Side-chain changes in a minibinder against a Kineococcus MarR regulator

The binder covered a largely helical surface of its target, a DNA-binding MarR family transcriptional regulator from Kineococcus. The site ran from a stretch of valine, alanine and leucine side chains to a more polar region around a neighboring loop. All structures and binding effects described here came from computational prediction, and none from laboratory measurement.

Target sequence: MTDTDGSPRATADAARALVGIAVRSLADALEHVTLTQYRVLVLVVTDGPTRSGSLADQVGVHPSSFTRLADRLVAGGWAVRTENAENRREVLLGATARGEELVAAVMRRREDEIATVLAHVTPRRRRSIELGMTAFARAVETLVASGDLPPNPEV

Starting binder, 67 residues: MTLDEFLKKLYDEFQTDPSMTEVAKRVLSDEEFKKIKKSSEEEFIELFKSDKKLSDKILAMVVFLSF

In silico complex, binder last:
């Protein structure tokens, strides 16, 4: 509707479309792992091997629940435990090649669907989208830094 | 996957996965979570489609877990 103060509504509509892409991209991964297990894999693929306490906090689960998540991921061949070479009392969880491939496949599906959508706009409008999304992300970073928004869990 | 297929998967995780319970409790009120736990699969699907507040919270949780 062109009569609204259209920028917030148009942005919300675009965000809903992006949520749809994100959810569809998970379809094959969810045949193998639960959503909370997938979250752990994303974190360790993105950040590399990570301490159990940090992962439990980032996922939002108690340490005993995280241990069960990690055990299932290790048993399934998605993750592996290693010692921290600098602190042998610390156990790190990292992704196996299979775990990396699971996450990469989800990310590639998202990118492919986004690319399909972008191919339906002109190169000039594609650049405008890029600039707008960059500006939006920067504004979110500013508000997070000032305490006016909660931090992005994936940053 | 269809919305119904996704909701069935999610329902199963709500019923069987303690880590999903813990994450859900950060987003849902105790009453909202109890309602889901007491529901059948069909009731949950109907609840998701009819209760916008609840479905918005559930979707926010899914986004959090998927990025």
């Amino acid at each position: 509707m062109t009569d609204t103060d259209g920028s917030p509504r148009a942005t919300a509509d675009a965000a809903r479309a992006l949520v749809g892409i994100a959810v569809r991209s998970l379809a094959d991964a969810l045949e193998h792992v639960t959503l909370t297990q997938y979250r752990v894999l994303v974190l360790v693929v993105t950040d590399g091997p990570t301490r159990s306490g940090s992962l439990a906090d980032q996922v939002g689960v108690h340490p005993s629940s995280f241990t069960r998540l990690a055990d299932r991921l290790v048993a399934g061949g998605w993750a592996v435990r290693t010692e921290n070479a600098e602190n042998r009392r610390e156990v790190l969880l990292g992704a196996t090649a299979r775990g990396e491939e699971l996450v990469a496949a989800v990310m590639r599906r998202r990118e492919d669907e986004i690319a399909t959508v972008l191919a339906h706009v002109t190169p000039r409008r594609r650049r405008s989208i890029e600039l707008g999304m960059t500006a939006f992300a920067r504004a979110v970073e500013t508000l997070v830094a000032s305490g006016d928004l909660p931090p992005n869990p994936e940053v | 996957m269809t919305l119904d297929e996704f909701l069935k998967k999610l329902y199963d995780e709500f019923q069987t996965d303690p880590s999903m319970t813990e994450v859900a409790k950060r987003v849902l009120s105790d009453e909202e979570f109890k309602k889901i736990k007491k529901s059948s699969e069909e009731e949950f699907i109907e609840l998701f489609k009819s209760d916008k507040k609840l479905s918005d919270k559930i979707l926010a949780m899914v986004v959090f877990l998927s990025f």

Each step mutated the working design, meaning the best binder so far, and was compared with it. Mutations always refer to binder residues.

The first step was p.Glu22His, in the binder's second helix. The glutamate lay against target Val61 and His62, hydrogen bonding to the His62 backbone and to Ser65. Carrying histidine, the binder was predicted to interact far more weakly than the working design. It could not be placed reliably on the target, perhaps because an imidazole ring could not reproduce the carboxylate's hydrogen bonds.

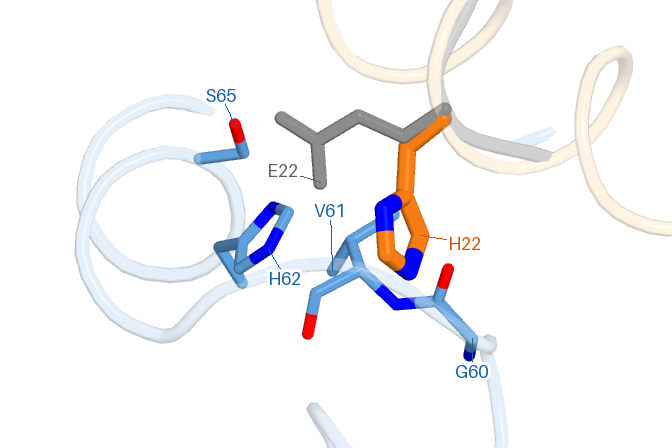
Close-up of p.Glu22His overlaid on the earlier pose, with the old side chain gray, the new one orange, and target Gly60, Val61, His62 and Ser65 blue. Each close-up shows one of several predicted models, with close polar atoms joined by dashes; only those that persist from model to model count as bonds in the text.

Next came p.Arg26Lys + p.Phe48Tyr + p.Ser66Thr. Arg26 touched target Gly60, Phe48 in the fourth helix had no consistent partner, and Ser66 in the fifth met target Leu26 while its backbone bonded to Arg110. The predicted effect on binding was negligible, and the set was dropped. Lysine and threonine kept the old contacts and tyrosine stayed unengaged. Thr66 also reached target Tyr38, and binder Leu59 met target Arg16, so added contacts did not guarantee a gain.

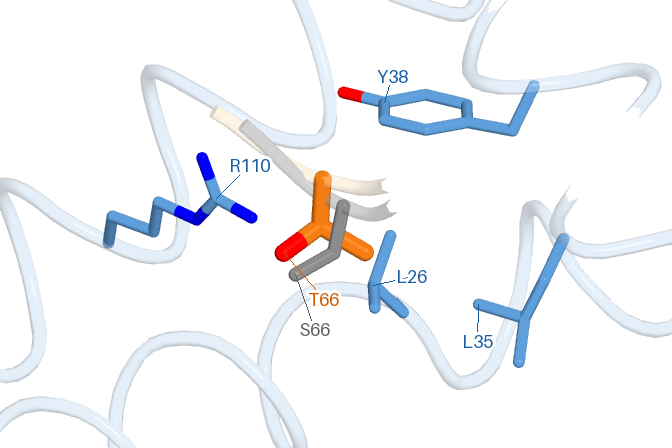
The p.Ser66Thr mutation beside target Leu26, Leu35, Tyr38 and Arg110.

The mutation p.Met20Gln replaced a second-helix methionine resting on target Leu35. With it, the design was expected to be a much weaker binder. No dependable binding arrangement emerged, possibly because a polar amide was costly to bury beside leucine.

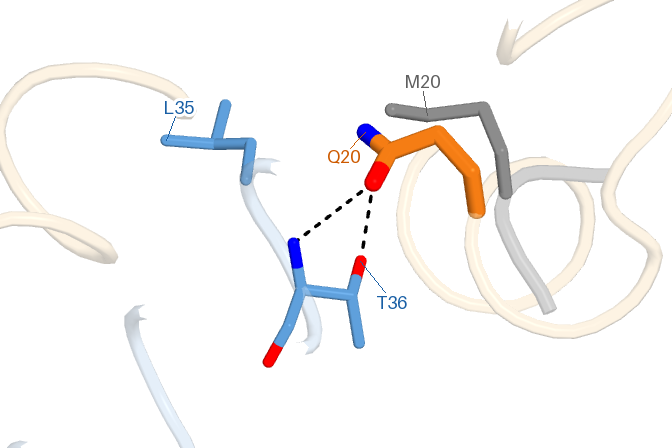
The p.Met20Gln mutation with target Leu35 and Thr36.

With p.Glu22Arg, the glutamate bonded to target His62 and Ser65 was replaced again. The modelled interaction was far weaker than that of the working design, and the binder's placement became uncertain. Arginine, a long, positive hydrogen bond donor, probably suited a site occupied by an acceptor poorly.

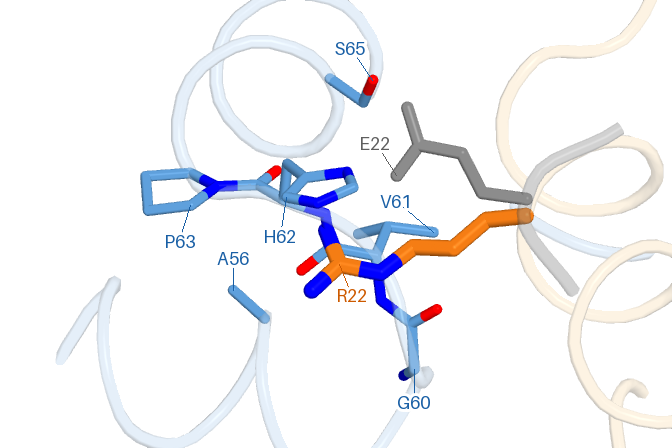
The p.Glu22Arg variant overlaid on the earlier pose, near target Val61, His62, Pro63 and Ser65.

The following step, p.Glu22Asp, shortened that same glutamate beside target Val61, His62 and Ser65. Its computed effect on binding was favorable, and the variant became the working design. Aspartate retained the packing and hydrogen bonds, although binder Ser19 lost touch with target Leu69. The contacts alone did not explain the gain, but a shorter acid may have sacrificed less flexibility to make the same bonds.

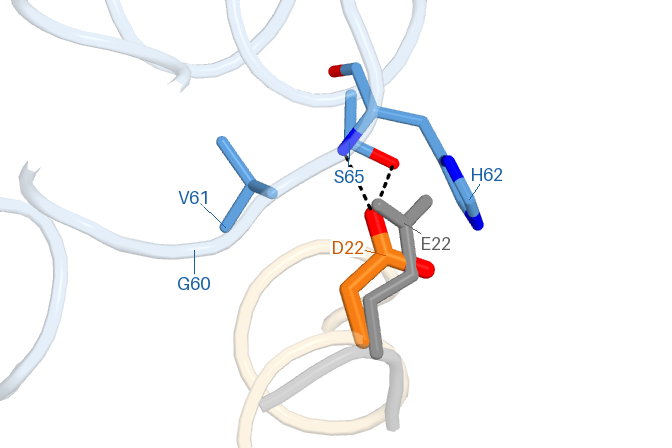
The p.Glu22Asp mutation with target Gly60, Val61, His62 and Ser65.

On this background, p.Met20Ala trimmed the methionine lying against target Leu35. The result was predicted to be a weaker binder and was set aside. Alanine only grazed target Thr36, and the leucine contact was gone, though that loss need not have been the cause.

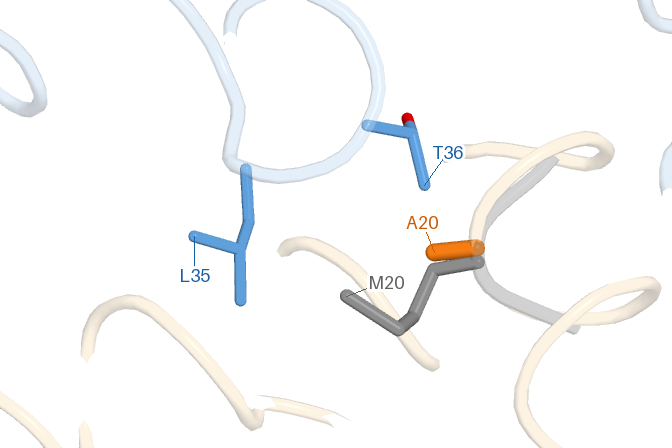
The p.Met20Ala mutation beside target Leu35 and Thr36.

In the fifth helix, p.Ile58Thr changed a residue with no lasting target contact. The predicted interaction roughly matched that of the working design, which was kept. Threonine did not engage the target either, which probably explained the indifference.

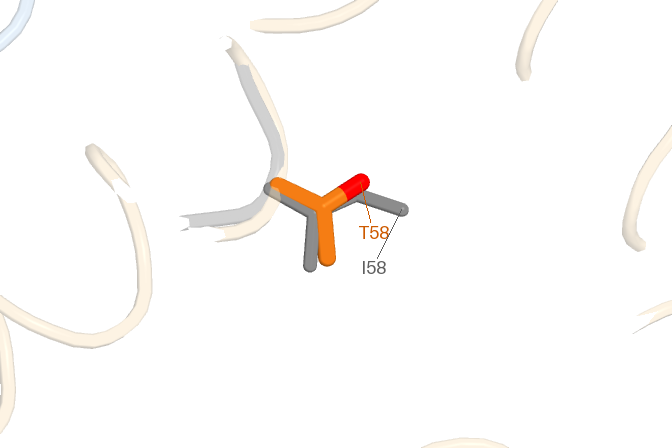
The p.Ile58Thr mutation, with no target residue near enough to draw.

The mutation p.Phe6Asn exchanged a first-helix ring seated on target Val23 and Leu30 for a small amide. Its predicted effect was strongly unfavorable. Asparagine found no stable partner, and binder Met1 came away from target Ala27. The ring had likely covered this nonpolar patch and helped position the start of the chain.

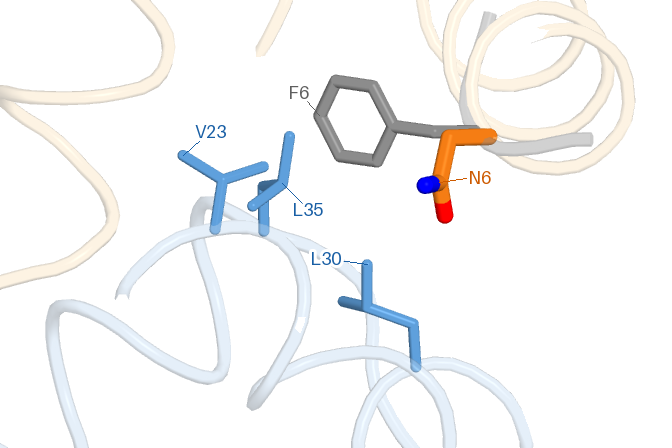
The p.Phe6Asn mutation facing target Val23, Leu30 and Leu35.

Another step combined p.Leu10Met + p.Val63Tyr + p.Leu65Lys. Leu10 brushed target Leu35, Val63 touched target Val19, and Leu65 sat against target Leu35, Thr36 and Arg39. This variant was expected to bind far less well, and its position on the target was unresolved. Lysine near an arginine, or crowding by tyrosine, could have been responsible, but the mutations were not tested separately.

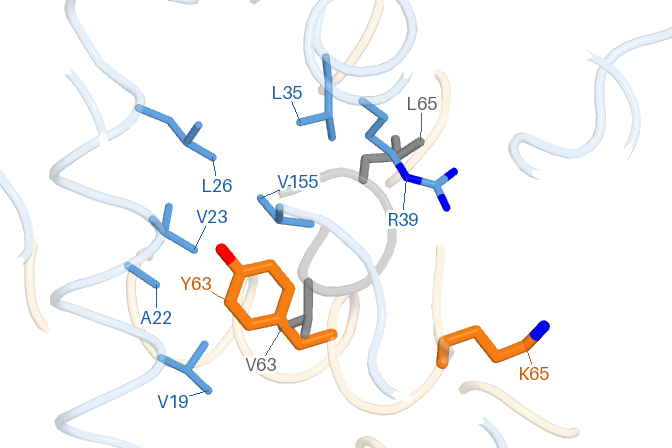
The p.Val63Tyr + p.Leu65Lys mutations among target residues including Val19, Val23, Leu35 and Arg39.

Then p.Met20Gly removed the side chain touching target Leu35 altogether. The computed interaction was about as strong as the working design's, and methionine stayed. Glycine scarcely reached target Thr36, but binder Glu13 gained packing against target Leu35 and hydrogen bonds to Thr36. Meanwhile binder Ser19 lost its bond to that threonine, and binder Leu65 its contact with it. This rearrangement may have compensated for the missing methionine, since size alone could not explain why glycine was tolerated and alanine was not.

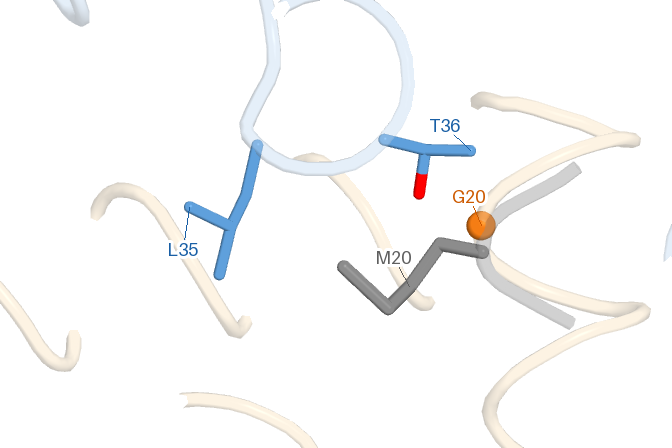
The p.Met20Gly mutation with target Leu35 and Thr36.

At the amino terminus, p.Met1Arg replaced a residue leaning on target Ala27. The predicted effect was essentially null, and the mutation was not retained. Arginine made no persistent contact, suggesting that the original one had contributed little.

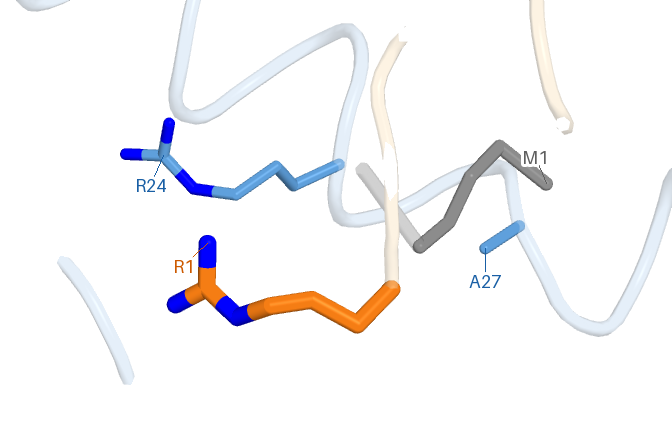
The p.Met1Arg mutation near target Arg24 and Ala27.

In the second helix, p.Ser19Ala took the hydroxyl from a serine that touched and hydrogen bonded to target Thr36. Carrying alanine, the design was predicted to be a stronger binder, and it became the working design. Ala19 still lay against Thr36, which now also formed a hydrogen bond with binder Asp17 and touched binder Met20. The exchange of polar partners may have helped, as may alanine's preference for helices.

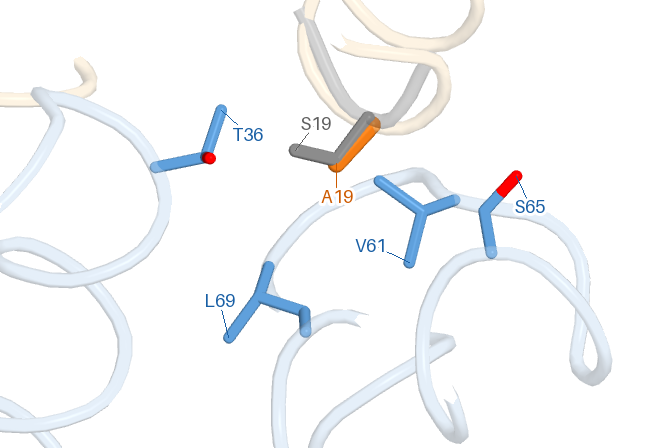
The p.Ser19Ala mutation with target Thr36, Val61, Ser65 and Leu69.

The mutation p.Lys9Arg altered a first-helix lysine that by then formed a salt bridge with target Glu31. The modelled interaction was comparable to that of the working design, so lysine remained. Arginine preserved the bridge, lay against target Leu30 and bonded to its backbone. Either positive side chain apparently served.

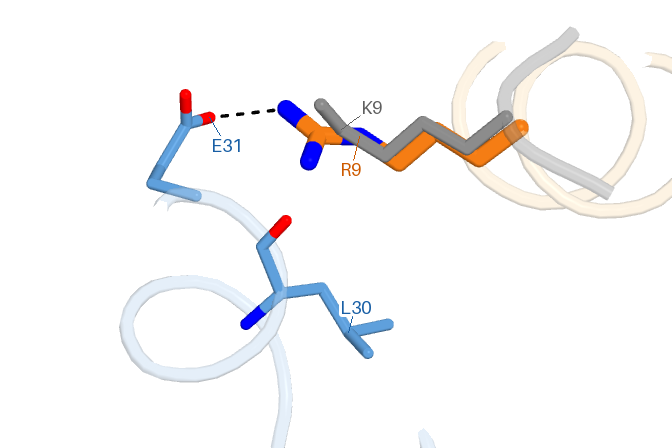
The p.Lys9Arg mutation beside target Leu30 and Glu31.

Next was p.Glu13Ile + p.Phe64Met + p.Phe67Tyr. Glu13 touched target Thr34 and bonded to the Leu35 backbone, Phe64 rested on target Val59, and Phe67 met target Ala22 while its backbone bonded to Arg39. The computed effect was severely unfavorable, with no trustworthy placement of the binder. Isoleucine's inability to make the glutamate's hydrogen bond was one plausible cause, although either phenylalanine replacement could have contributed.

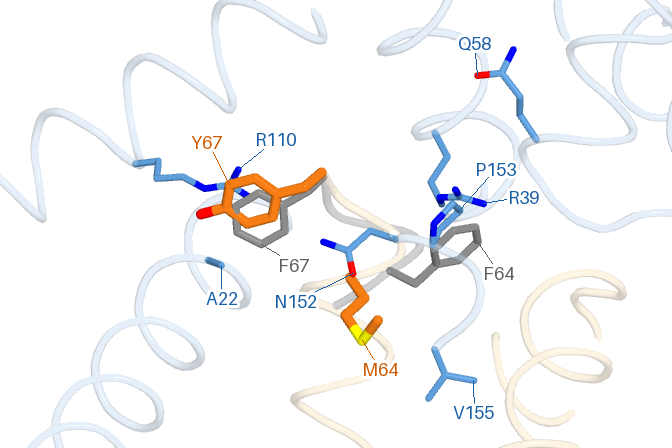
The p.Phe64Met + p.Phe67Tyr mutations near target Ala22, Arg39, Gln58, Arg110 and Pro153.

In p.Leu3Phe + p.Ser40Thr + p.Ser66Ile, neither first-helix Leu3 nor loop residue Ser40 had a regular target partner, and Ser66 offered only its backbone bond to target Arg110. The variant was predicted to bind more strongly and became the working design. Phe3 reached target Val23, Thr40 stayed unengaged, and Ile66 kept the backbone bond while covering target Ala22, Val23 and Leu26. Binder Met1, Lys9 and Glu13 gained contacts, whereas Val63, Leu65 and Phe67 lost some. Fuller coverage of the nonpolar patch was a likely reason, but no single mutation could be credited.

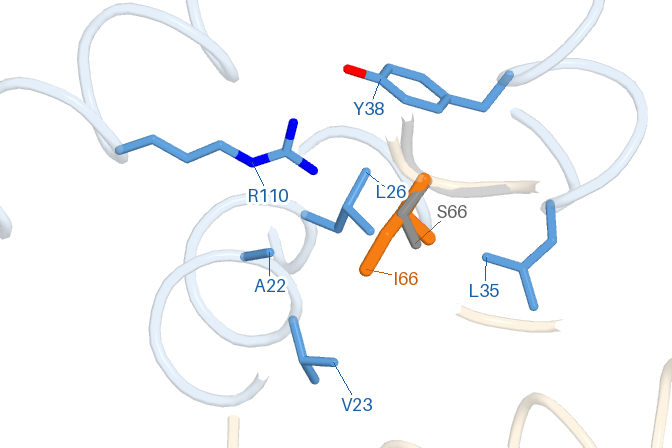
The p.Ser66Ile mutation with target Ala22, Val23, Leu26 and Arg110.

The step p.Met20Thr + p.Asp22Thr + p.Ile66Phe changed the methionine on target Leu35 and Thr36, the aspartate bonded to target His62 and Ser65, and the isoleucine on target Ala22, Val23 and Leu26. The predicted interaction was far weaker than that of the working design, and no reliable complex emerged. Losing the carboxylate fitted earlier results, though threonines in a helix or an oversized ring might also have hurt.

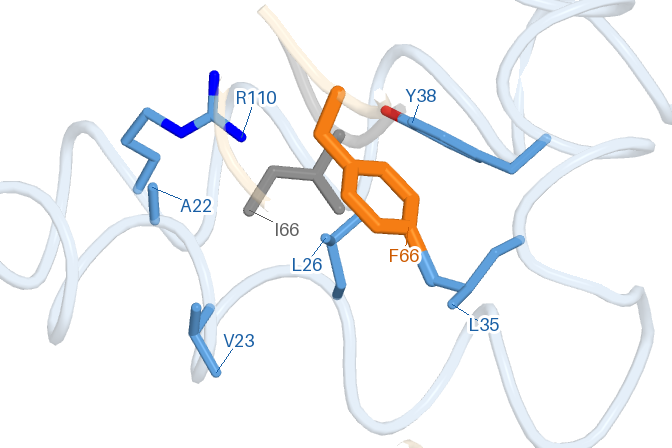
The p.Ile66Phe mutation among target Ala22, Val23, Leu26, Tyr38 and Arg110.

The best design overall carried p.Leu3Phe + p.Ser19Ala + p.Glu22Asp + p.Ser40Thr + p.Ser66Ile and was predicted to bind far better than the starting binder.

Final sequence: MTFDEFLKKLYDEFQTDPAMTDVAKRVLSDEEFKKIKKSTEEEFIELFKSDKKLSDKILAMVVFLIF

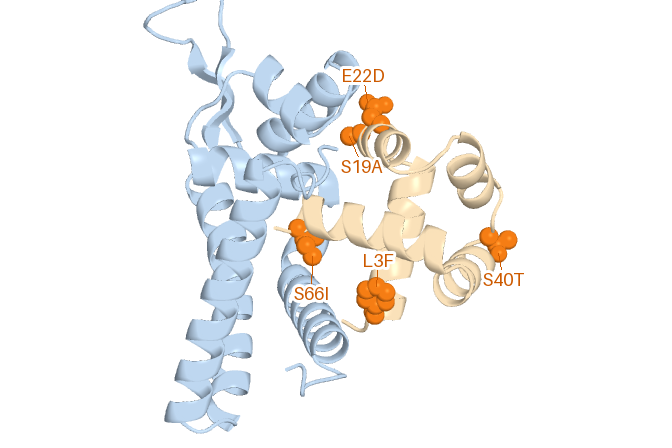
The whole final complex, with the target pale blue, the binder pale orange, and side chains that differ from the start as orange spheres.

The predictions favored a binder that paired nonpolar coverage with well-placed acids. Against target Ala22, Val23, Leu26 and Leu30, they favored an aromatic ring at binder position 6 and, as part of a joint change, Phe3 and Ile66. Facing target His62 and Ser65, they favored a carboxylate at binder position 22, with aspartate ahead of glutamate. Around target Leu35 and Thr36, they preferred binder Ala19 to serine, with Met20 alongside and Glu13 and Asp17 supplying hydrogen bonds. Hydrophobic Phe64, Leu65 and Phe67 completed the binder's interface, although their individual worth was not isolated. The predictions argued against histidine or arginine at position 22, asparagine at 6, and glutamine or alanine at 20, and showed little benefit from swapping lysine and arginine or altering position 58, away from the interface.